Target, a DUF7878 domain-containing protein from Hymenobacter: MKFLFRITEVNKALLIKYPYAALDGSLTVLIKEVMFFDNEGISLLDFAMCVGKWLKEIATGSFLDFDYSSNEYEENPVLHFSRINNHYYTLHSAWVESYADNILGLGEITHCLRIFLQELDTYMQQEYGVAFSNIPLLTLH

Starting binder, an antibody Fv: VH: EVKLVESGGGLVKPGGSLKLSCTASGITIGRGSMSWVRQIPEKRLEWVASIGRRGSTEYPDSVKGRFTISRDNVRNILYLQMSSLRSEDTALYYCARIESKNYWGQGTLVTVSS VL: DIVMTQAAFSNPVTLGTSASISCRSTKSYPLENLINETYWYLQKPGQSPQLLIYQGFMRASGVPDRFSSSGSGTDFTLRISRVEAEDVGVYYCAQRFEIPLTFGGGTKLEIK

Here is the predicted structure of the unmutated complex.
């Protein structure tokens, strides 16, 4: 699977102080090269903080559902990984009408999300001079 | 069904001003980026303005300082305020959403001629 | 600015045969997880542009499977298998990686 992004709007003054609203874009999720989710108007750093928090929980052995929801959206969850067991999850979104083959291994999900975070961090450093290490809410331990 | 309907085009003299409107239905224009794209007949398409979900605006150098994109999210209307018009601004002006979901209006003709 | 270059005319094609339309950009995008922001549009006579291909290879809703795209680096191709009379029009490639958003000059599909 892949998590693809495009930056559409940045408020550089807010990147460190208030990342929740500082970076907007499109998010695309592919499952085996098939489009699962493809939507604009995503708060990408808000999503990234949610991902980082969940990845930390998984790494400590807390196998929770992943949920990305926000009051800024009319329909929620934007993305949700429902736990089947400690190895497999199903992917859901209120923004997607129908699903095909949405059962995924935890290892694949976490690997692909870490790559997404690394690529977004690289892009921000190249384009805006701000890395995740400069943003307290995105600093992972 | 998504529908974008432009209006406000017409004949204007060089140095003049004109305000275009685009009424949208079936989409919420404030949820994502909206754009104006123009086309001189039988020539290439040219992007001329975009406004993002959080209100940031972008323009190419050819129109920067002369054109202003804005919107009314309550009425679901997109605007293009054009000033200091030149003959090279003569074109069919499309209102569009050109992100992952893609919608175009039918265009409104602006003619800049003395 | 990223320039998208197309020939003004395709090689004329016979109905029912394949056509290819080429596009070249002045820049490539190396990040793996950056959305491929290359697009193909068809403008039929008297109509507004309509999306055919988005994100480099994805067919838009309602577009027949005889339309496909390929490309790598800076070179992109739209392929039309079994060309039909309703395919006549001008085909534009576009990039949305960077502002200003830019379109190719258009390629007119010619039927023999």
């Amino acid at each position: 699977m892949k998590f693809l992004f495009r930056i559409t709007e940045v408020n550089k003054a807010l990147l460190i102080k208030y990342p929740y609203a500082a970076l907007d874009g499109s998010l695309t999720v592919l499952i085996k090269e098939v489009m699962f989710f493809d939507n604009e108007g995503i708060s990408l750093l808000d999503f990234a903080m949610c991902v980082g928090k969940w990845l930390k929980e998984i790494a400590t052995g807390s196998f929770l559902d992943f949920d990305y929801s926000s009051n800024e959206y009319e329909e929620n969850p934007v993305l949700h990984f429902s736990r089947i067991n400690n190895h497999y999850y199903t992917l859901h979104s209120a923004w997607v009408e129908s699903y095909a083959d949405n059962i995924l291994g935890l290892g694949e999900i976490t690997h692909c999300l870490r790559i997404f975070l690394q690529e977004l961090d690289t892009y921000m450093q190249q384009e805006y001079g701000v890395a995740f290490s400069n943003i307290p809410l995105l600093t992972l331990h | 069904e998504v529908k974008l309907v432009e209006s406000g085009g017409g004949l204007v003299k060089p140095g003049g001003s004109l305000k275009l409107s685009c009424t949208a239905s079936g989409i919420t224009i404030g949820r994502g980026s909206m754009s104006w794209v123009r086309q001189i007949p039988e020539k290439r398409l040219e992007w001329v303005a975009s406004i993002g979900r959080r209100g940031s605006t972008e323009y190419p150098d050819s129109v920067k300082g002369r054109f202003t994109i804005s919107r009314d999210n309550v009425r679901n209307i997109l605007y293009l305020q054009m000033s200091s018009l030149r003959s090279e601004d003569t074109a069919l002006y499309y209102c569009a959403r050109i992100e992952s979901k893609n919608y175009w209006g039918q265009g409104t003709l602006v003619t800049v001629s003395s | 600015d990223i320039v998208m270059t197309q020939a003004a005319f395709s090689n004329p094609v016979t109905l029912g045969t394949s056509a290819s339309i080429s596009c070249r950009s002045t820049k490539s995008y190396p990040l793996e997880n950056l959305i491929n922001e290359t697009y193909w549009y068809l403008q039929k006579p008297g109509q507004s542009p309509q999306l055919l291909i988005y994100q480099g290879f994805m067919r838009a809703s309602g577009v027949p499977d005889r339309f496909s795209s390929s490309g790598s680096g800076t070179d992109f191709t739209l392929r039309i298998s079994r060309v039909e009379a309703e395919d006549v029009g001008v085909y534009y490639c576009a990039q949305r990686f960077e502002i200003p958003l830019t379109f190719g000059g258009g390629t007119k599909l010619e039927i023999k």

The site has an acidic patch, where target E9, D24, E40 and E72 face the VH loops. VL CDR-L1 runs along the target strand from K2 to R6 and reaches the helix bearing E119 and Y123. Binder residues are marked VH or VL, unmarked residues belong to the target, and numbering is sequential along each chain. Every structure and binding effect here is computed, not measured. Each trial modifies the working design, the best so far, and is compared with it.

Trial 1. Tighter or looser binding after VH R53H/VL N33I?

Prediction: Looser. VH R53 forms salt bridges with D24 and E72, while VL N33 hydrogen-bonds to the backbone of F3 and F5. Histidine is shorter than arginine and mostly neutral, and isoleucine has no polar side chain. Either loss could matter, but the variant cannot be placed reliably on the target.

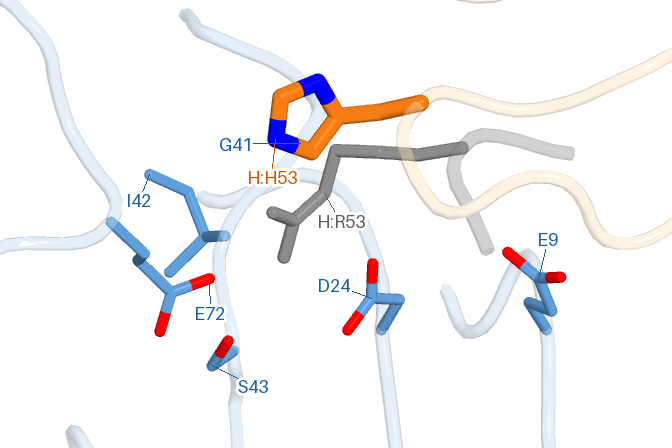
VH R53H overlaid on the earlier pose near D24 and E72, with the old side chain gray, the new one orange and target residues blue. Each close-up shows one of several predicted models, with close polar atoms joined by dashes; the text counts only contacts that most of the models share.

Trial 2. Is VH K101N/VL N33M likely to make the binder stickier toward the target?

Prediction: No, likely less sticky. The substitutions replace a lysine that hydrogen-bonds to N39 and the asparagine that meets the target strand. The new contacts are uncertain, and neither change can be singled out.

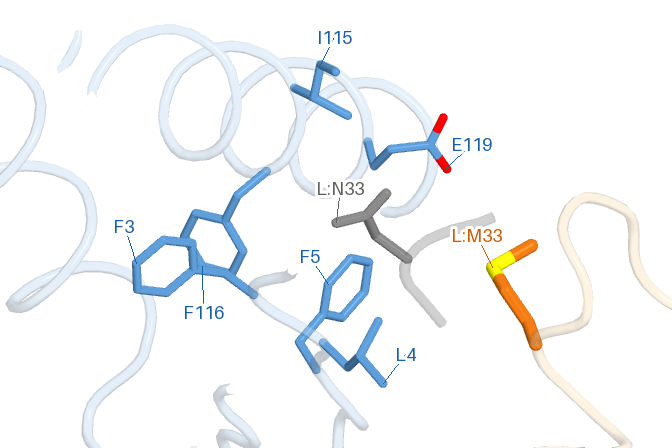
VL N33M overlaid on the earlier pose beside F3, F5 and E119.

Trial 3. Does VL N33Y/R96P push affinity up or down?

Prediction: Down. Both original residues make backbone hydrogen bonds, VL N33 with F5 and VL R96 with R6. Tyrosine adds bulk and proline restricts the backbone, so either might disturb these bonds, though there is no dependable structure to show it.

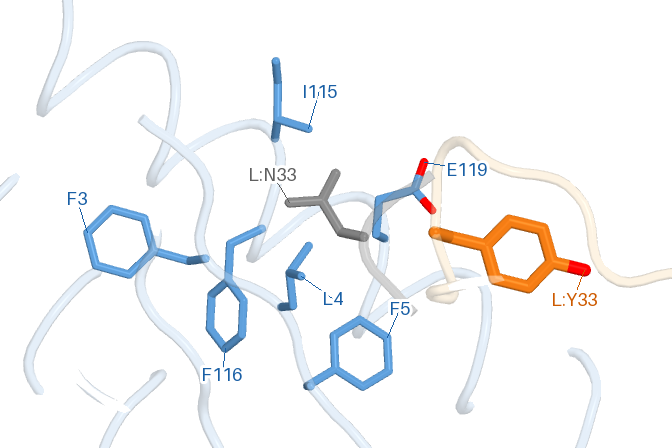
VL N33Y overlaid on the earlier pose near F3, L4 and F5.

Trial 4. Up, down or flat: how does VH R31L/R53I affect binding?

Prediction: Down. VH R31 only grazes G41 and W95, whereas VH R53 pairs with D24 and E72. The new pose is uncertain, but trading positive charges for hydrocarbon plausibly suits this acidic surface poorly.

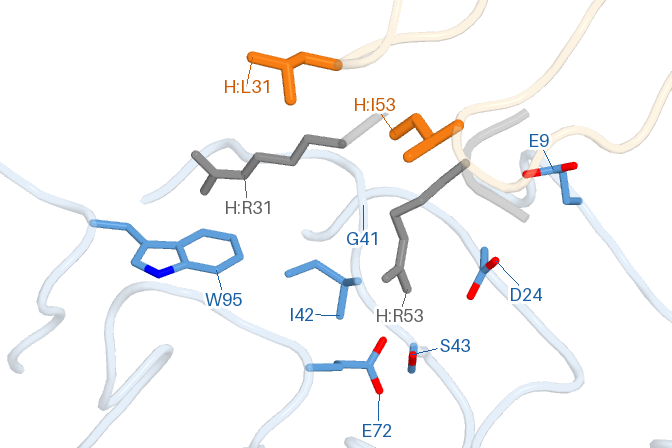
VH R31L/R53I with D24, G41, E72 and W95.

Trial 5. Is binding tighter or looser after VH G52R/VL E32D?

Prediction: Looser. VH G52 lies just against E9, and VL E32 forms a salt bridge with K2. Arginine may crowd its loop, or the shorter aspartate may fall short of K2. Without a settled pose, both remain guesses.

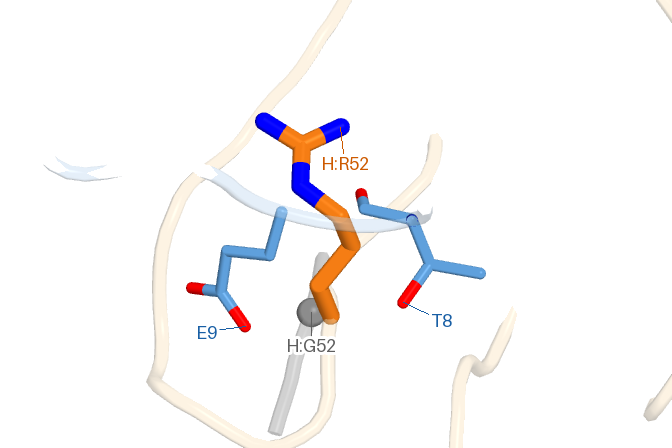
VH G52R overlaid on the earlier pose beside T8 and E9.

Trial 6. Is VH G52N/VL N33Y likely to give a stickier binder?

Prediction: No, likely less sticky. Both substitutions enlarge residues at the interface, one beside E9 and one against the target strand. Crowding is possible, but the new contacts are unresolved.

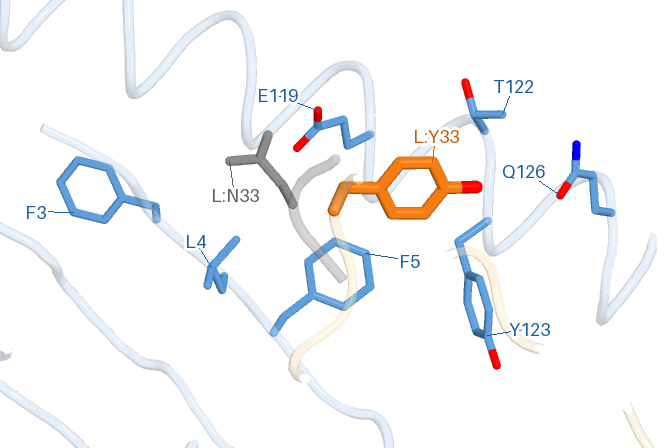
VL N33Y with F3, F5, E119 and Y123.

Trial 7. Would you expect VH S100N to move affinity up or down?

Prediction: Down. The serine only brushes D38 and E40, and the asparagine's placement is unreliable, so the contacts do not explain the result.

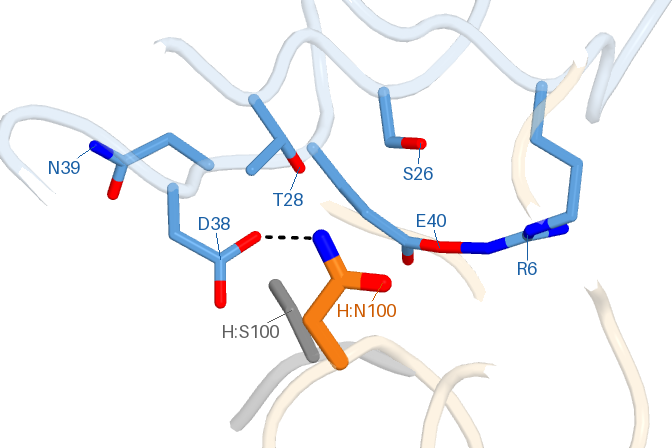
VH S100N near D38, N39 and E40.

Trial 8. Up, down or flat: what does VH R53T/VL N33V do to binding?

Prediction: Down. Threonine cannot reproduce the salt bridges to D24 and E72, and a valine side chain cannot hydrogen-bond to the F3 backbone. Either may contribute, though the model finds no convincing arrangement.

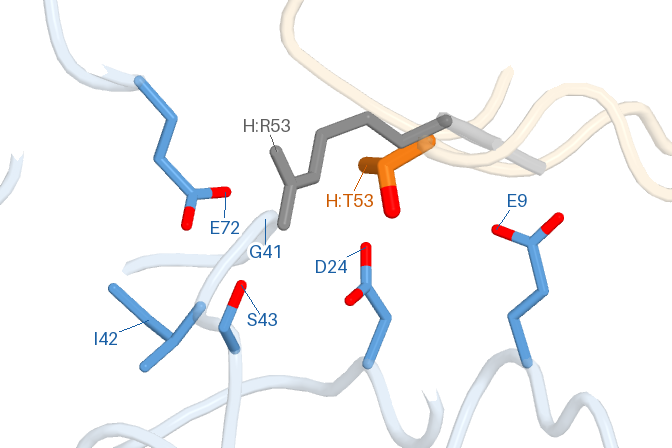
VH R53T overlaid on the earlier pose near D24, S43 and E72.

Trial 9. Tighter or looser binding with VL N33F?

Prediction: Looser. This trial isolates the asparagine, which bonds to the target backbone while resting against L4 and E119. The variant's pose is uncertain, but a small polar residue appears to fit best, consistent with every earlier replacement here. The starting binder remains the working design.

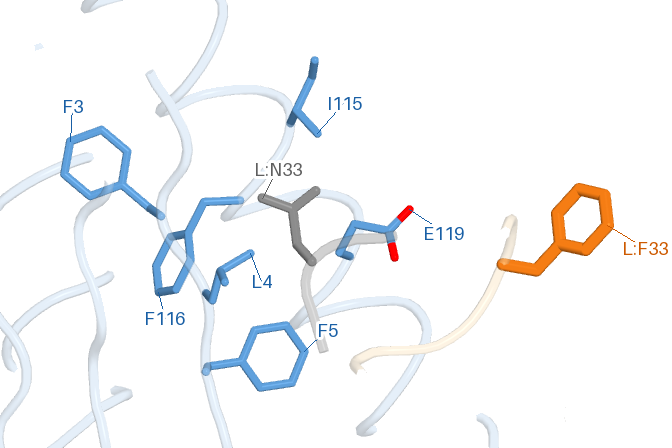
VL N33F overlaid on the earlier pose beside F3, L4, F5 and E119.

Trial 10. Is VL R96G likely to make the binder stickier?

Prediction: Yes, likely stickier. The arginine makes a backbone hydrogen bond to R6 but also puts a positive charge beside it. Glycine scarcely contacts R6 and probably relieves that repulsion. Elsewhere, VL Y29 settles against Y123 and VL N33 gains a backbone hydrogen bond to E119. The substitution joins the working design.

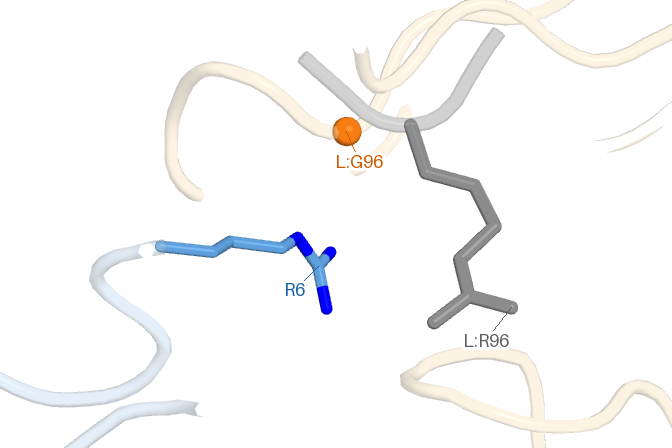
VL R96G beside R6.

Trial 11. Does VL M58W/E98R send affinity up or down?

Prediction: Up. VL E98 sits near the similarly negative E127, and arginine turns that encounter into a salt bridge. Neither residue at VL position 58 holds a steady contact in this comparison, so charge reversal is the likelier cause, although it is not tested alone. Both substitutions are carried forward.

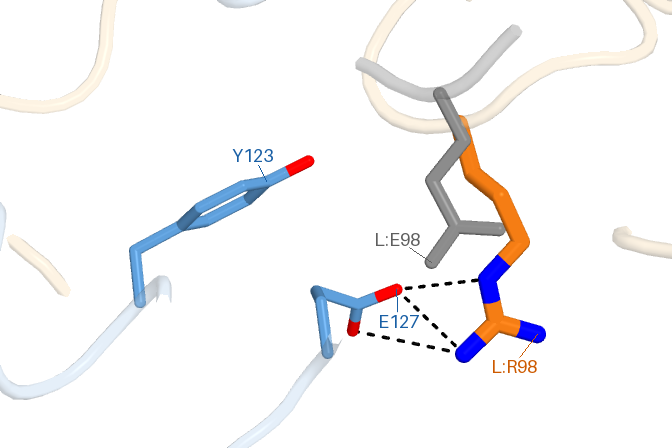
VL E98R with Y123 and E127.

Trial 12. Up, down or flat: how does binding respond to VH R54L?

Prediction: Down. Leucine keeps the backbone hydrogen bond to E9 and still lies against E9, A21 and D24. It loses the salt bridges to D24 and E72 and the hydrogen bond to S43, suggesting that filling this space without charge or polarity is not enough.

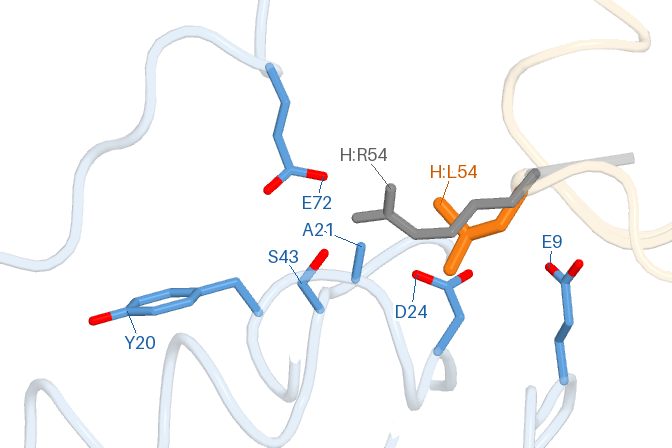
VH R54L with E9, A21, D24, S43 and E72.

Trial 13. Does VH G52Y leave binding tighter or looser?

Prediction: Looser. Tyrosine makes fuller contact with E9, and other contacts appear, including a salt bridge from VL E32 to K2. However, VH R53 loses its backbone hydrogen bond to E9, and VL Y29 loses its packing against Y123 and its hydrogen bond to E127. Added bulk may shift the wider interface, which would also fit the arginine and asparagine trials here.

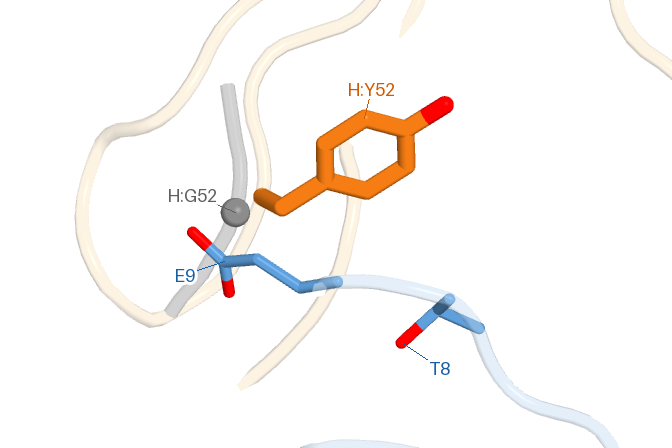
VH G52Y beside T8 and E9.

Trial 14. Is the binder likely to be stickier with VL R98Y?

Prediction: No, likely far less sticky. Tyrosine rests against E127 but cannot keep the salt bridge, and VL Y29 loses its hold on Y123 and E127. New contacts elsewhere with S26 and D38 apparently do not compensate. Together with the original glutamate, this points to a preference for positive charge here.

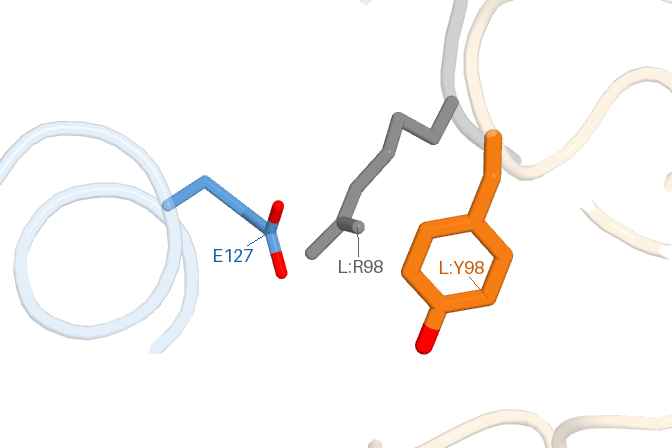
VL R98Y beside E127.

Trial 15. Which way does VL E37A/Q55Y push affinity, up or down?

Prediction: Up, by a large margin. Alanine gives up the glutamate's salt bridge and packing with R6. VL Q55 has no lasting contact, whereas tyrosine lies against M35 and D38 and hydrogen-bonds to D38. VL E32 also regains its bridge to K2, and VL N33 trades contact with L4 for F116. The tyrosine's ring and hydroxyl plausibly suit this mixed nonpolar and acidic patch, but the substitutions' effects cannot be separated. Both are kept.

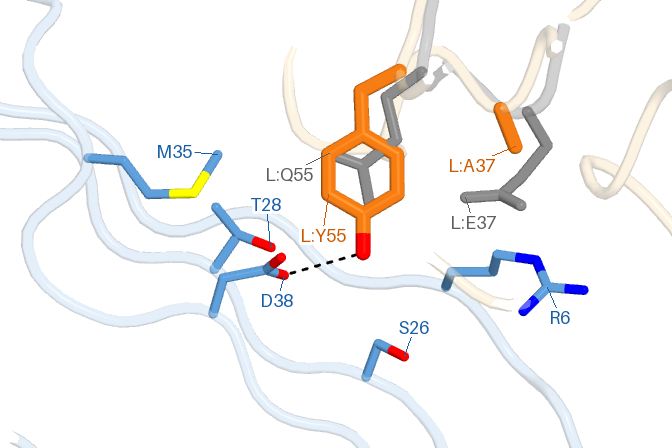
VL E37A/Q55Y with R6, M35 and D38.

The best design overall carries VL E37A/Q55Y/M58W/R96G/E98R, with VH unchanged: VH: EVKLVESGGGLVKPGGSLKLSCTASGITIGRGSMSWVRQIPEKRLEWVASIGRRGSTEYPDSVKGRFTISRDNVRNILYLQMSSLRSEDTALYYCARIESKNYWGQGTLVTVSS VL: DIVMTQAAFSNPVTLGTSASISCRSTKSYPLENLINATYWYLQKPGQSPQLLIYYGFWRASGVPDRFSSSGSGTDFTLRISRVEAEDVGVYYCAQGFRIPLTFGGGTKLEIK

It is predicted to bind far better than the start. In its confidently modelled interface, VL W58 rests against M35 and VL G96 makes a backbone hydrogen bond to R6.

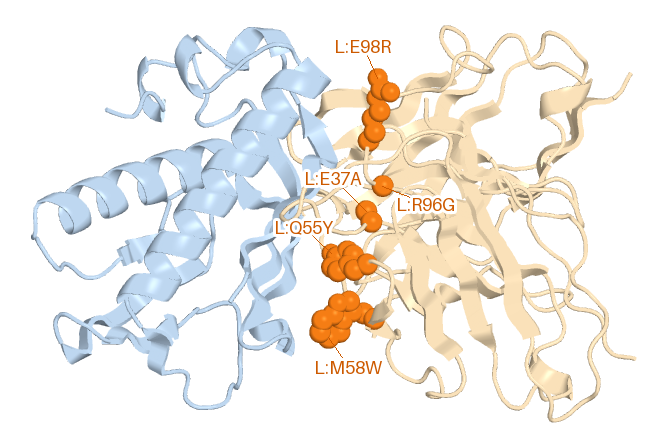
The final complex, with the target pale blue, the binder pale orange and side chains that differ from the start as orange spheres.

Against this target, the predictions favor positive charge facing its acids: arginines at VH 53 and 54 for D24 and E72, and at VL 98 for E127. They favor preserving the hydrogen bonds from CDR-H2 to E9, with glycine at VH 52. Along the target strand, they favor a small polar asparagine at VL 33, flanked by the nonpolar VL L31, VL L34 and VL I35. Glycine is preferred to arginine at VL 96, beside R6, and tyrosine at VL 55 suits M35 and D38, at least alongside alanine at VL 37. They disfavor like charges near R6 or E127, bulk at VH 52, nonpolar or aromatic residues at VL 33, and neutral replacements for the arginines that pair with D24, E72 and E127.